Q: The target is a bacterial DUF427 domain-containing protein.

Target sequence: MKINYDDHVLADSDRTVIVENNHYFPREDVDMEHLVKSDTQYTCPWKGAATYYSVKYGDKIMKDAAWSYEEPKEKAKHIAGHLAFDRKLI

Starting nanobody sequence: QVQLVESGGGLVQPGRSLRLSCAASGYTLRNSINAWYRQAPGKQRELVASIAIGGRTEYADSVKGRFTISRDNGKNTVYLQMNSLKPEDTAVYYCNVRSRDYWGQGTQVTVSS

Predicted starting complex, target first:
Amino acid sequence: MKINYDDHVLADSDRTVIVENNHYFPREDVDMEHLVKSDTQYTCPWKGAATYYSVKYGDKIMKDAAWSYEEPKEKAKHIAGHLAFDRKLI
Amino acid sequence: QVQLVESGGGLVQPGRSLRLSCAASGYTLRNSINAWYRQAPGKQRELVASIAIGGRTEYADSVKGRFTISRDNGKNTVYLQMNSLKPEDTAVYYCNVRSRDYWGQGTQVTVSS
Repeated sequence: MKINYDDHVLADSDRTVIVENNHYFPREDVDMEHLVKSDTQYTCPWKGAATYYSVKYGDKIMKDAAWSYEEPKEKAKHIAGHLAFDRKLI
Repeated sequence: QVQLVESGGGLVQPGRSLRLSCAASGYTLRNSINAWYRQAPGKQRELVASIAIGGRTEYADSVKGRFTISRDNGKNTVYLQMNSLKPEDTAVYYCNVRSRDYWGQGTQVTVSS
């Protein structure tokens, strides 16, 4: 599974976990240097608080196009720290 | 703070109608595919209906012809009109914003004689 932004590879993994039709990438398979932590706040009723990231390359920004559950509730512990992406990036 | 708040659930007799609402704050619903999911006790959550950014709708086979999803962009609200309700429609109904993984807390629909 590969995530591109223009000609840049944001993520590339054969170890994604599918939860609720989203691919969750291990953090080591993601270009974290082009993800900027957002102040957007959202809490999933069963996965817990989500951390949102904007994708930024130079002057281009896609606000809140990635998210992670850093300290998830029990049902989502298997995706702790993993990154999922807006499907527009796929 | 992003929130999705579902409302309009309740107890109804078979054959009756309900209209569910999902009001969003902190996010503009027309910027994503919006969906209704449902989960019956002991079952997995299933997609019921979705509405694309451009307005194209899709439905689960079990609800086609009975349920209608719509969106009011001026009220930042997505709706599920549920007609000809059956006991098998009994579930908690959840609103979802697909591109951001936003979910509401759910609203209970119970169809019982």

A: Every structure and outcome here is a computed prediction, with no experiment to confirm it.

Q: What does D101Y do in the binder's CDR3 loop?

A: D101 forms a salt bridge with target K47, hydrogen-bonds to Y69 and rests against W67, close to the like-charged E20. The mutation is predicted to diminish binding sharply. The variant has no reliable placement, but tyrosine presumably sacrifices the charge pairing while adding bulk.

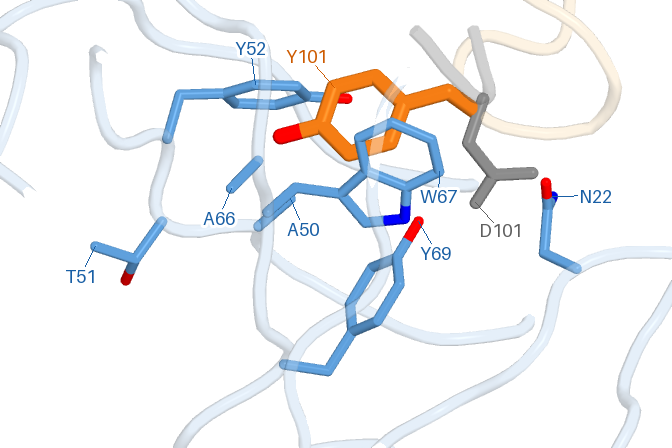
D101Y overlaid on the earlier pose, with the old side chain gray, the new one orange and target residues, including W67 and Y69, blue. Each close-up shows one of several predicted models, with close polar atoms joined by dashes; the text follows the consensus of the predictions, so the two can differ.

Q: And Y102D, next along the loop?

A: Y102 lies against target Y42 and Y52. This variant is expected to be a much weaker binder. Its pose is uncertain, though a small, charged side chain seems a poor partner for two aromatic rings.

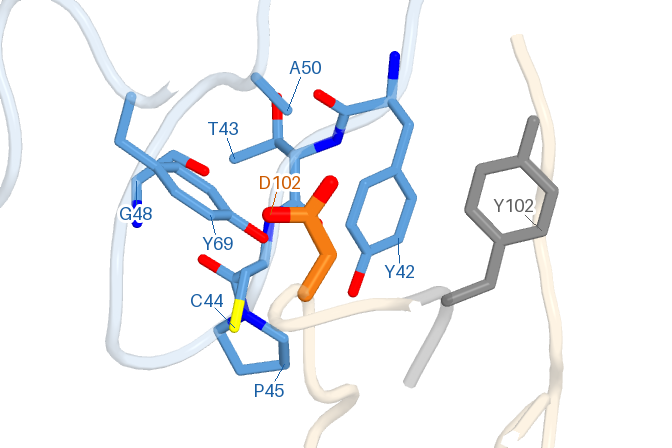
Y102D overlaid on the earlier pose, near target Y42 and P45.

Q: What about D101I?

A: This replaces the aspartate that pairs with target K47 and Y69, and it is computed to be highly unfavorable. No dependable complex emerges. Isoleucine's side chain offers neither charge nor hydrogen bonds, which may explain the loss.

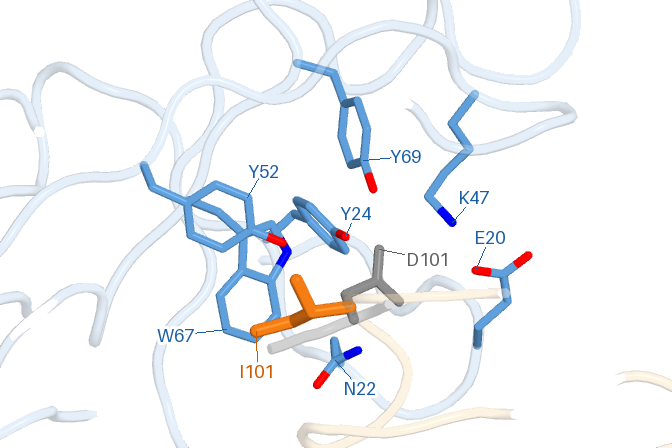
D101I overlaid on the earlier pose, among target K47, W67 and Y69.

Q: How does Y102L fare?

A: Leucine replaces the ring touching target Y42 and Y52. The variant is far inferior by the score and cannot be placed with confidence. Hydrophobic character alone appears insufficient here.

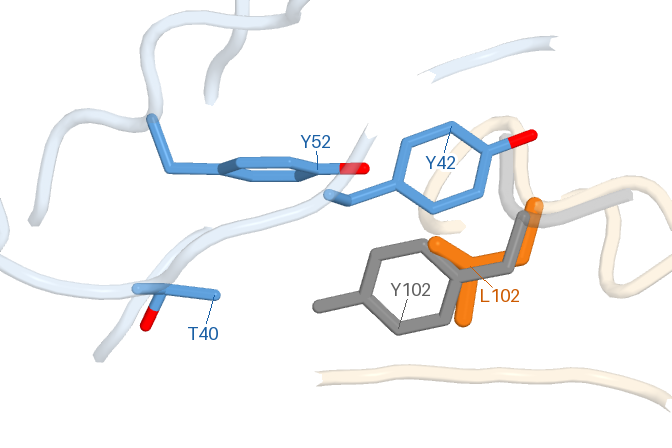
Y102L beside target T40, Y42 and Y52.

Q: And Y102S?

A: Exchanging that same partner of target Y42 and Y52 for serine is predicted to diminish binding greatly. The new contacts are unclear, but serine keeps a hydroxyl without the ring, suggesting that the packing surface matters.

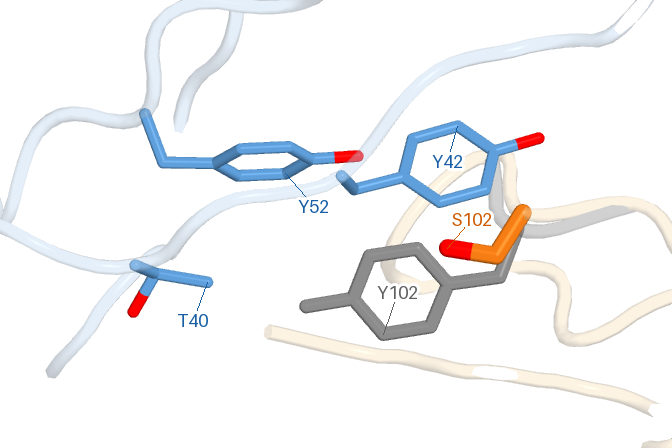
Y102S overlaid on the earlier pose, near target Y42 and Y52.

Q: What happens with Y102K?

A: Lysine takes the tyrosine's place against target Y42 and Y52, a change computed to be very unfavorable. No trustworthy pose results. A flexible, charged chain probably substitutes poorly for a flat ring.

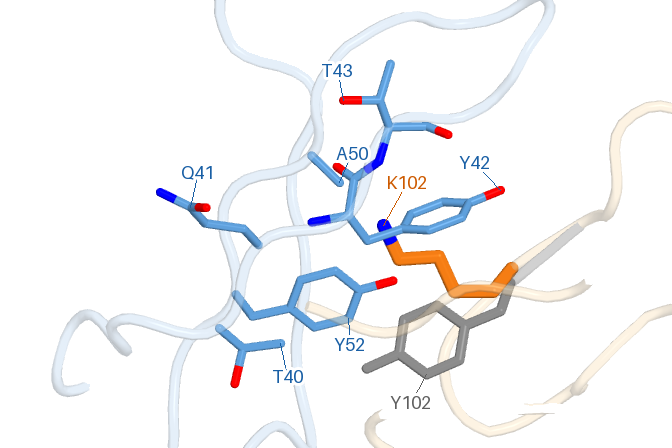
Y102K overlaid on the earlier pose, near target T40, Y42 and Y52.

Q: What about R100Y, also in CDR3?

A: R100 forms a salt bridge with target D86, hydrogen-bonds to the backbone of K63 and D64, and leans on D64 and Y52. Its own backbone also bonds to Y52. The variant is expected to be a far weaker binder, and its placement is unresolved. Tyrosine likely cannot replace arginine's combination of reach, charge and hydrogen-bond donors.

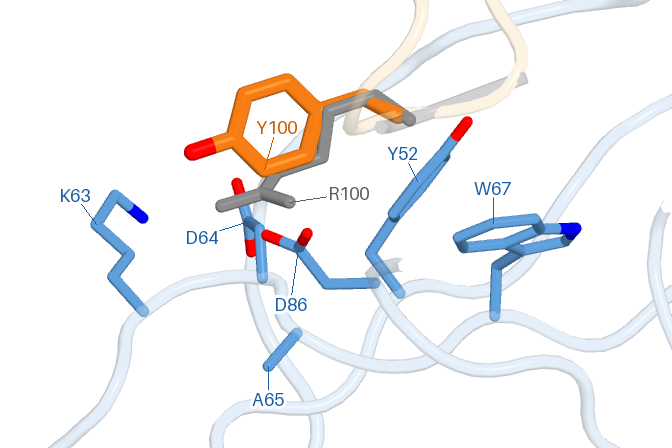
R100Y among target Y52, K63, D64 and D86.

Q: How does S99H+R100H+D101F compare?

A: S99 only grazes target W67 and D86, while R100 and D101 pair with target D86 and K47. The combination is far inferior by the score, with no reliable pose. Removing both salt bridges is a plausible cause, though the individual effects cannot be separated.

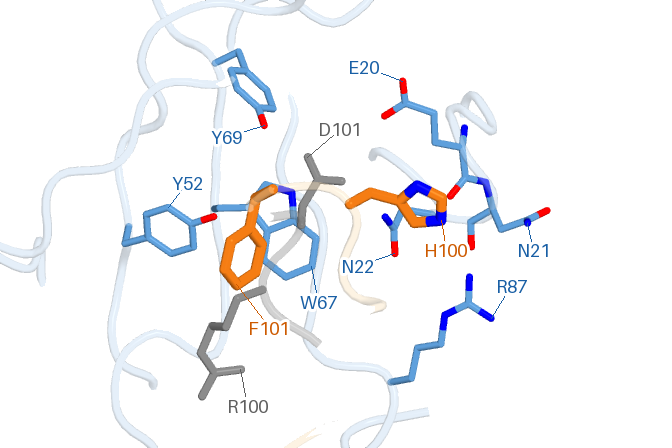
R100H and D101F overlaid on the earlier pose, near target Y52, W67 and Y69.

Q: And R98H+D101A+Y102F?

A: In CDR3, R98 presses against the target's similarly charged R87, D101 pairs with its K47, and Y102 meets its Y42 and Y52. Together the mutations are computed to be strongly unfavorable. The geometry is uncertain. The earlier variants make losing D101 a suspect, but this one does not isolate it.

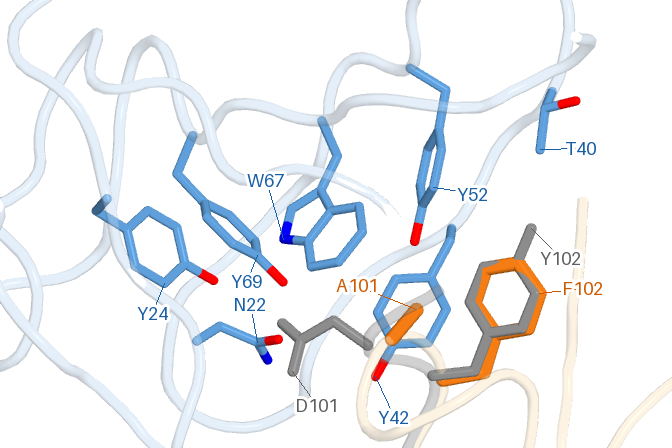
D101A and Y102F with target Y42, Y52, W67 and Y69.

Q: What does I53T do, over in CDR2?

A: I53 has no consistent contact with the target. The mutation is predicted to boost binding greatly, and this variant replaces the starting design as the incumbent. T53 makes no consistent contact either, so the contacts do not explain the gain.

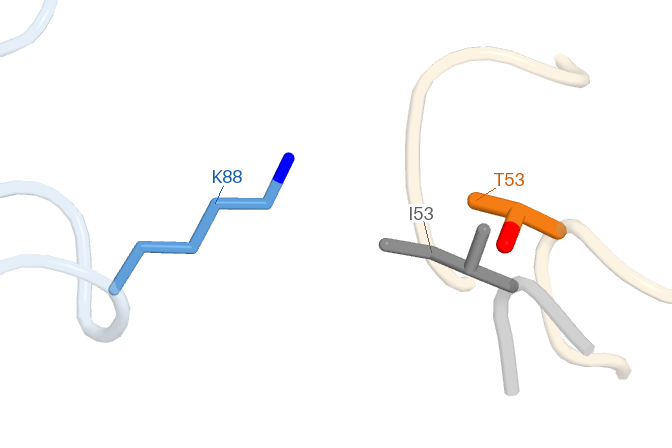
I53T with target K88.

Q: With T53 carried forward, what about Y102R?

A: Y102 still rests on target Y42 and Y52. The variant is expected to be a much weaker binder than the incumbent. It has no dependable pose, and as with lysine, a long, charged chain seems ill suited to this aromatic patch.

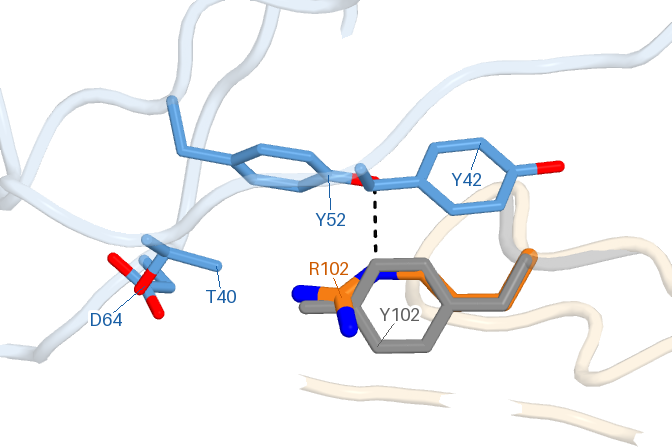
Y102R near target Y42, Y52 and D64.

Q: And Y102V?

A: Valine replaces the ring lying against target Y42 and Y52, and the result is far inferior by the score. Its contacts cannot be assigned, but a short, branched side chain probably covers too little of those rings.

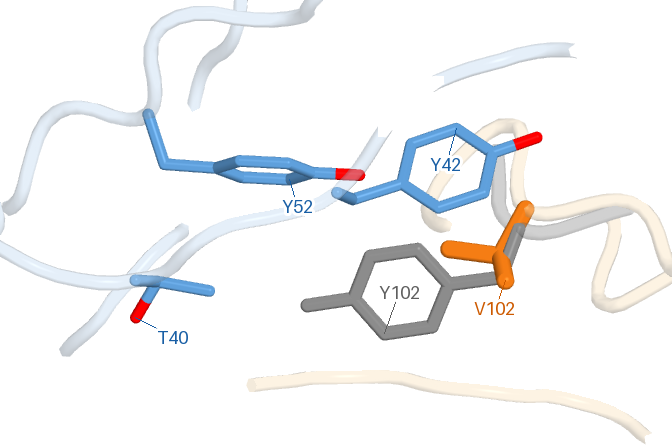
Y102V beside target T40, Y42 and Y52.

Q: How does S99V fare?

A: S99 makes only glancing contact with target W67 and D86. The mutation is computed to be highly unfavorable. V99 brushes the same residues, so the contacts offer no explanation. Branching next to the backbone might disturb the loop's shape.

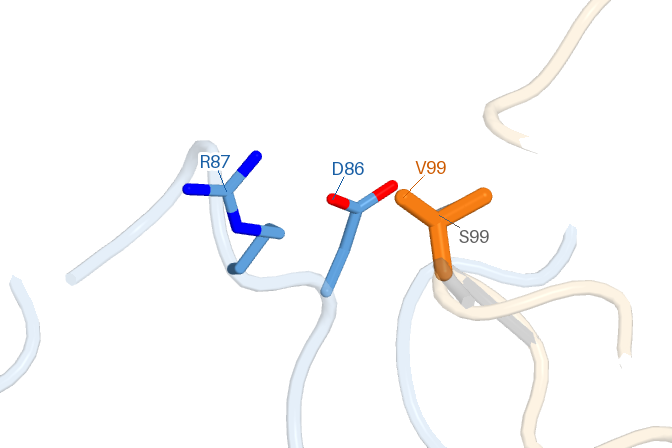
S99V near target D86 and R87.

Q: What about D101E?

A: In the incumbent, D101 pairs with target K47, hydrogen-bonds to Y24 and Y69, touches W67, and bonds through its backbone to Y42. Glutamate is predicted to diminish binding. E101 stays against target W67 and near E20, and gains packing and a hydrogen bond with N22, but loses the salt bridge and the earlier hydrogen bonds. Since the charge is unchanged, side-chain length appears to matter too.

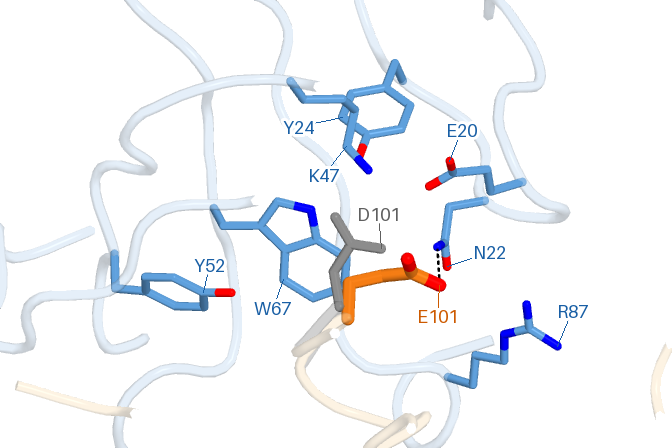
D101E among target E20, N22, K47 and W67.

Q: And D101I, now alongside T53?

A: It removes the carboxylate that engages target K47, Y24 and Y69. The variant is again far inferior by the score and lacks a credible pose. T53 apparently does not make up for losing that polar network.

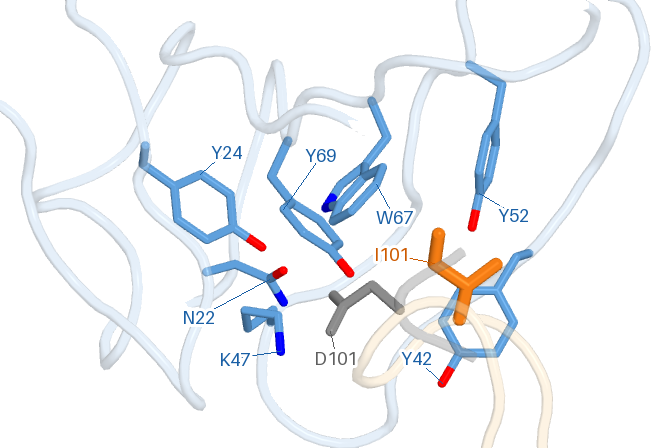
D101I among target Y24, K47, W67 and Y69.

Q: What happens with Y102M?

A: Methionine replaces the tyrosine next to target Y42 and Y52. This variant is expected to be a weaker binder, although the drop is smaller than for the other single mutations here. M102 still touches both rings, perhaps because its flexible, uncharged chain can adapt to them without matching an aromatic face.

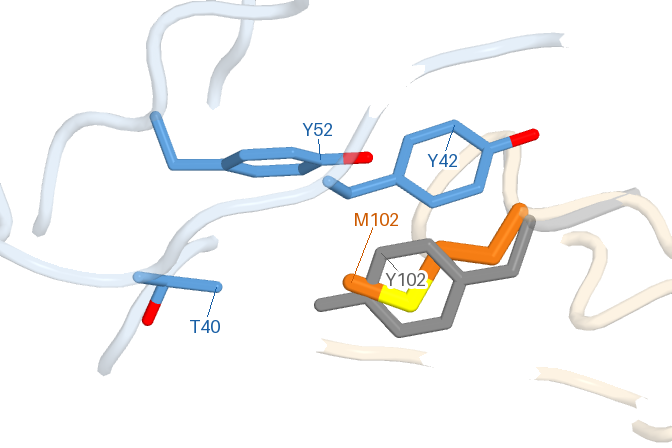
Y102M beside target T40, Y42 and Y52.

Q: How does R98N+S99L+D101S compare?

A: R98 abuts target R87, S99 skims target W67 and D86, and D101 holds the network around target K47. The combination is computed to be unfavorable. N98 touches and hydrogen-bonds to target R87, L99 settles against target D86, R87 and K88, and S101 bonds to target N22 while touching W67. Losing the salt bridge may outweigh these new contacts, but the effects are entangled.

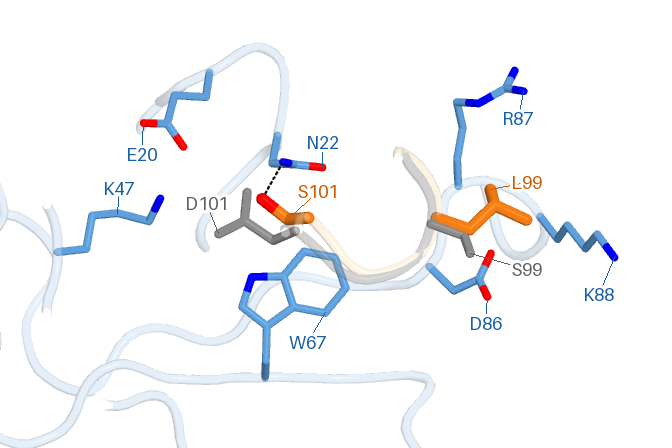
D101S and S99L with target N22, W67, D86, R87 and K88.

Q: And R98S alone?

A: R98 holds its positive charge right beside target R87. The mutation is predicted to boost binding, and the variant, carrying T53 and S98, becomes the incumbent. S98 only brushes target N22, W67 and R87, so the gain probably comes from relieving repulsion or crowding.

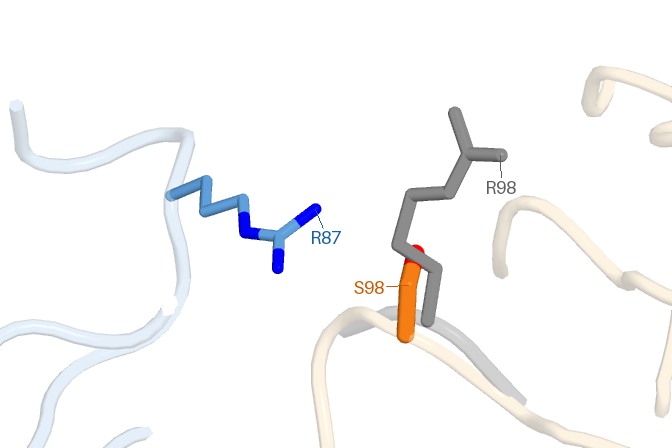
R98S beside target R87.

Q: From there, what does T53I+S99L+Y102F do?

A: T53 has no persistent contact, S99 grazes target W67 and D86, and Y102 lies on target Y42 and Y52. The variant is superior by the score and becomes the incumbent. The restored I53 lightly touches target K88, L99 nestles against target D86 and K88, and F102 keeps both aromatic partners. Elsewhere, S98 gains a hydrogen bond to target R87, while R100 stops packing against target Y52.

Leucine may add useful contact surface while phenylalanine preserves the ring, but no single mutation can take the credit. The contacts do not explain why the earlier I53T can now be reversed.

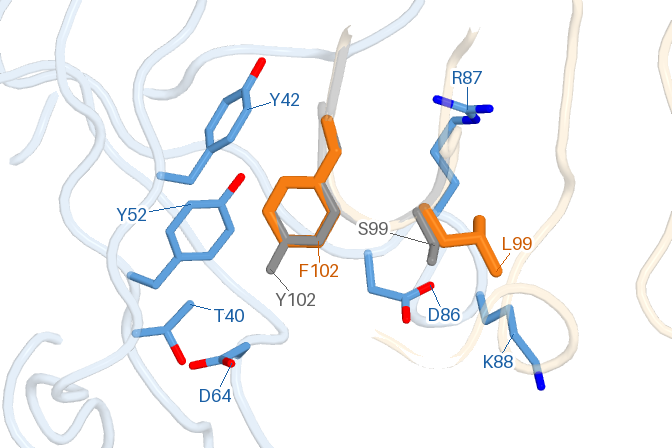
Y102F and S99L with target Y42, Y52, D86 and K88.

Q: Which design is best overall?

A: That last variant, which differs from the start by R98S+S99L+Y102F. It is expected to be a much stronger binder than the starting nanobody, and its interface is predicted with confidence.

Final sequence: QVQLVESGGGLVQPGRSLRLSCAASGYTLRNSINAWYRQAPGKQRELVASIAIGGRTEYADSVKGRFTISRDNGKNTVYLQMNSLKPEDTAVYYCNVSLRDFWGQGTQVTVSS

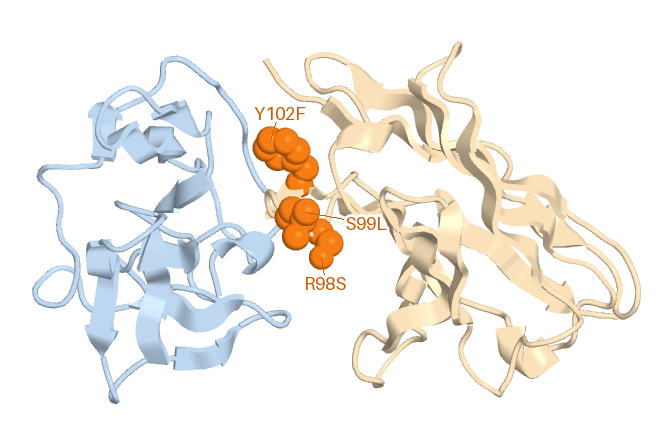
The whole final complex, with the target pale blue, the binder pale orange and side chains that differ from the start as orange spheres.

Q: What does this target want from a binder?

A: The predictions favor a CDR3 built around R100, D101 and an aromatic residue at 102, numbered sequentially along the chain rather than by an antibody scheme. Arginine reaches target D86 and the backbone of K63 and D64. Aspartate fits against target K47, W67 and Y69, where even glutamate falls short. Tyrosine or phenylalanine covers target Y42 and Y52.

They also favor a small polar residue at binder position 98, beside target R87, and accommodate leucine at 99, at least in the final combination.

The binder's framework supplies further contacts that no variant tests. V2 meets target Q41 and Y42, R45 forms a salt bridge with target E20, and Q105 touches target P45. R45, Y94 and W103 gather around target W46, with the backbone of W103 bonding to target Y42.

The predictions argue against replacing R100 or D101, keeping arginine at 98, putting valine at 99, or using small, charged or aliphatic side chains at 102.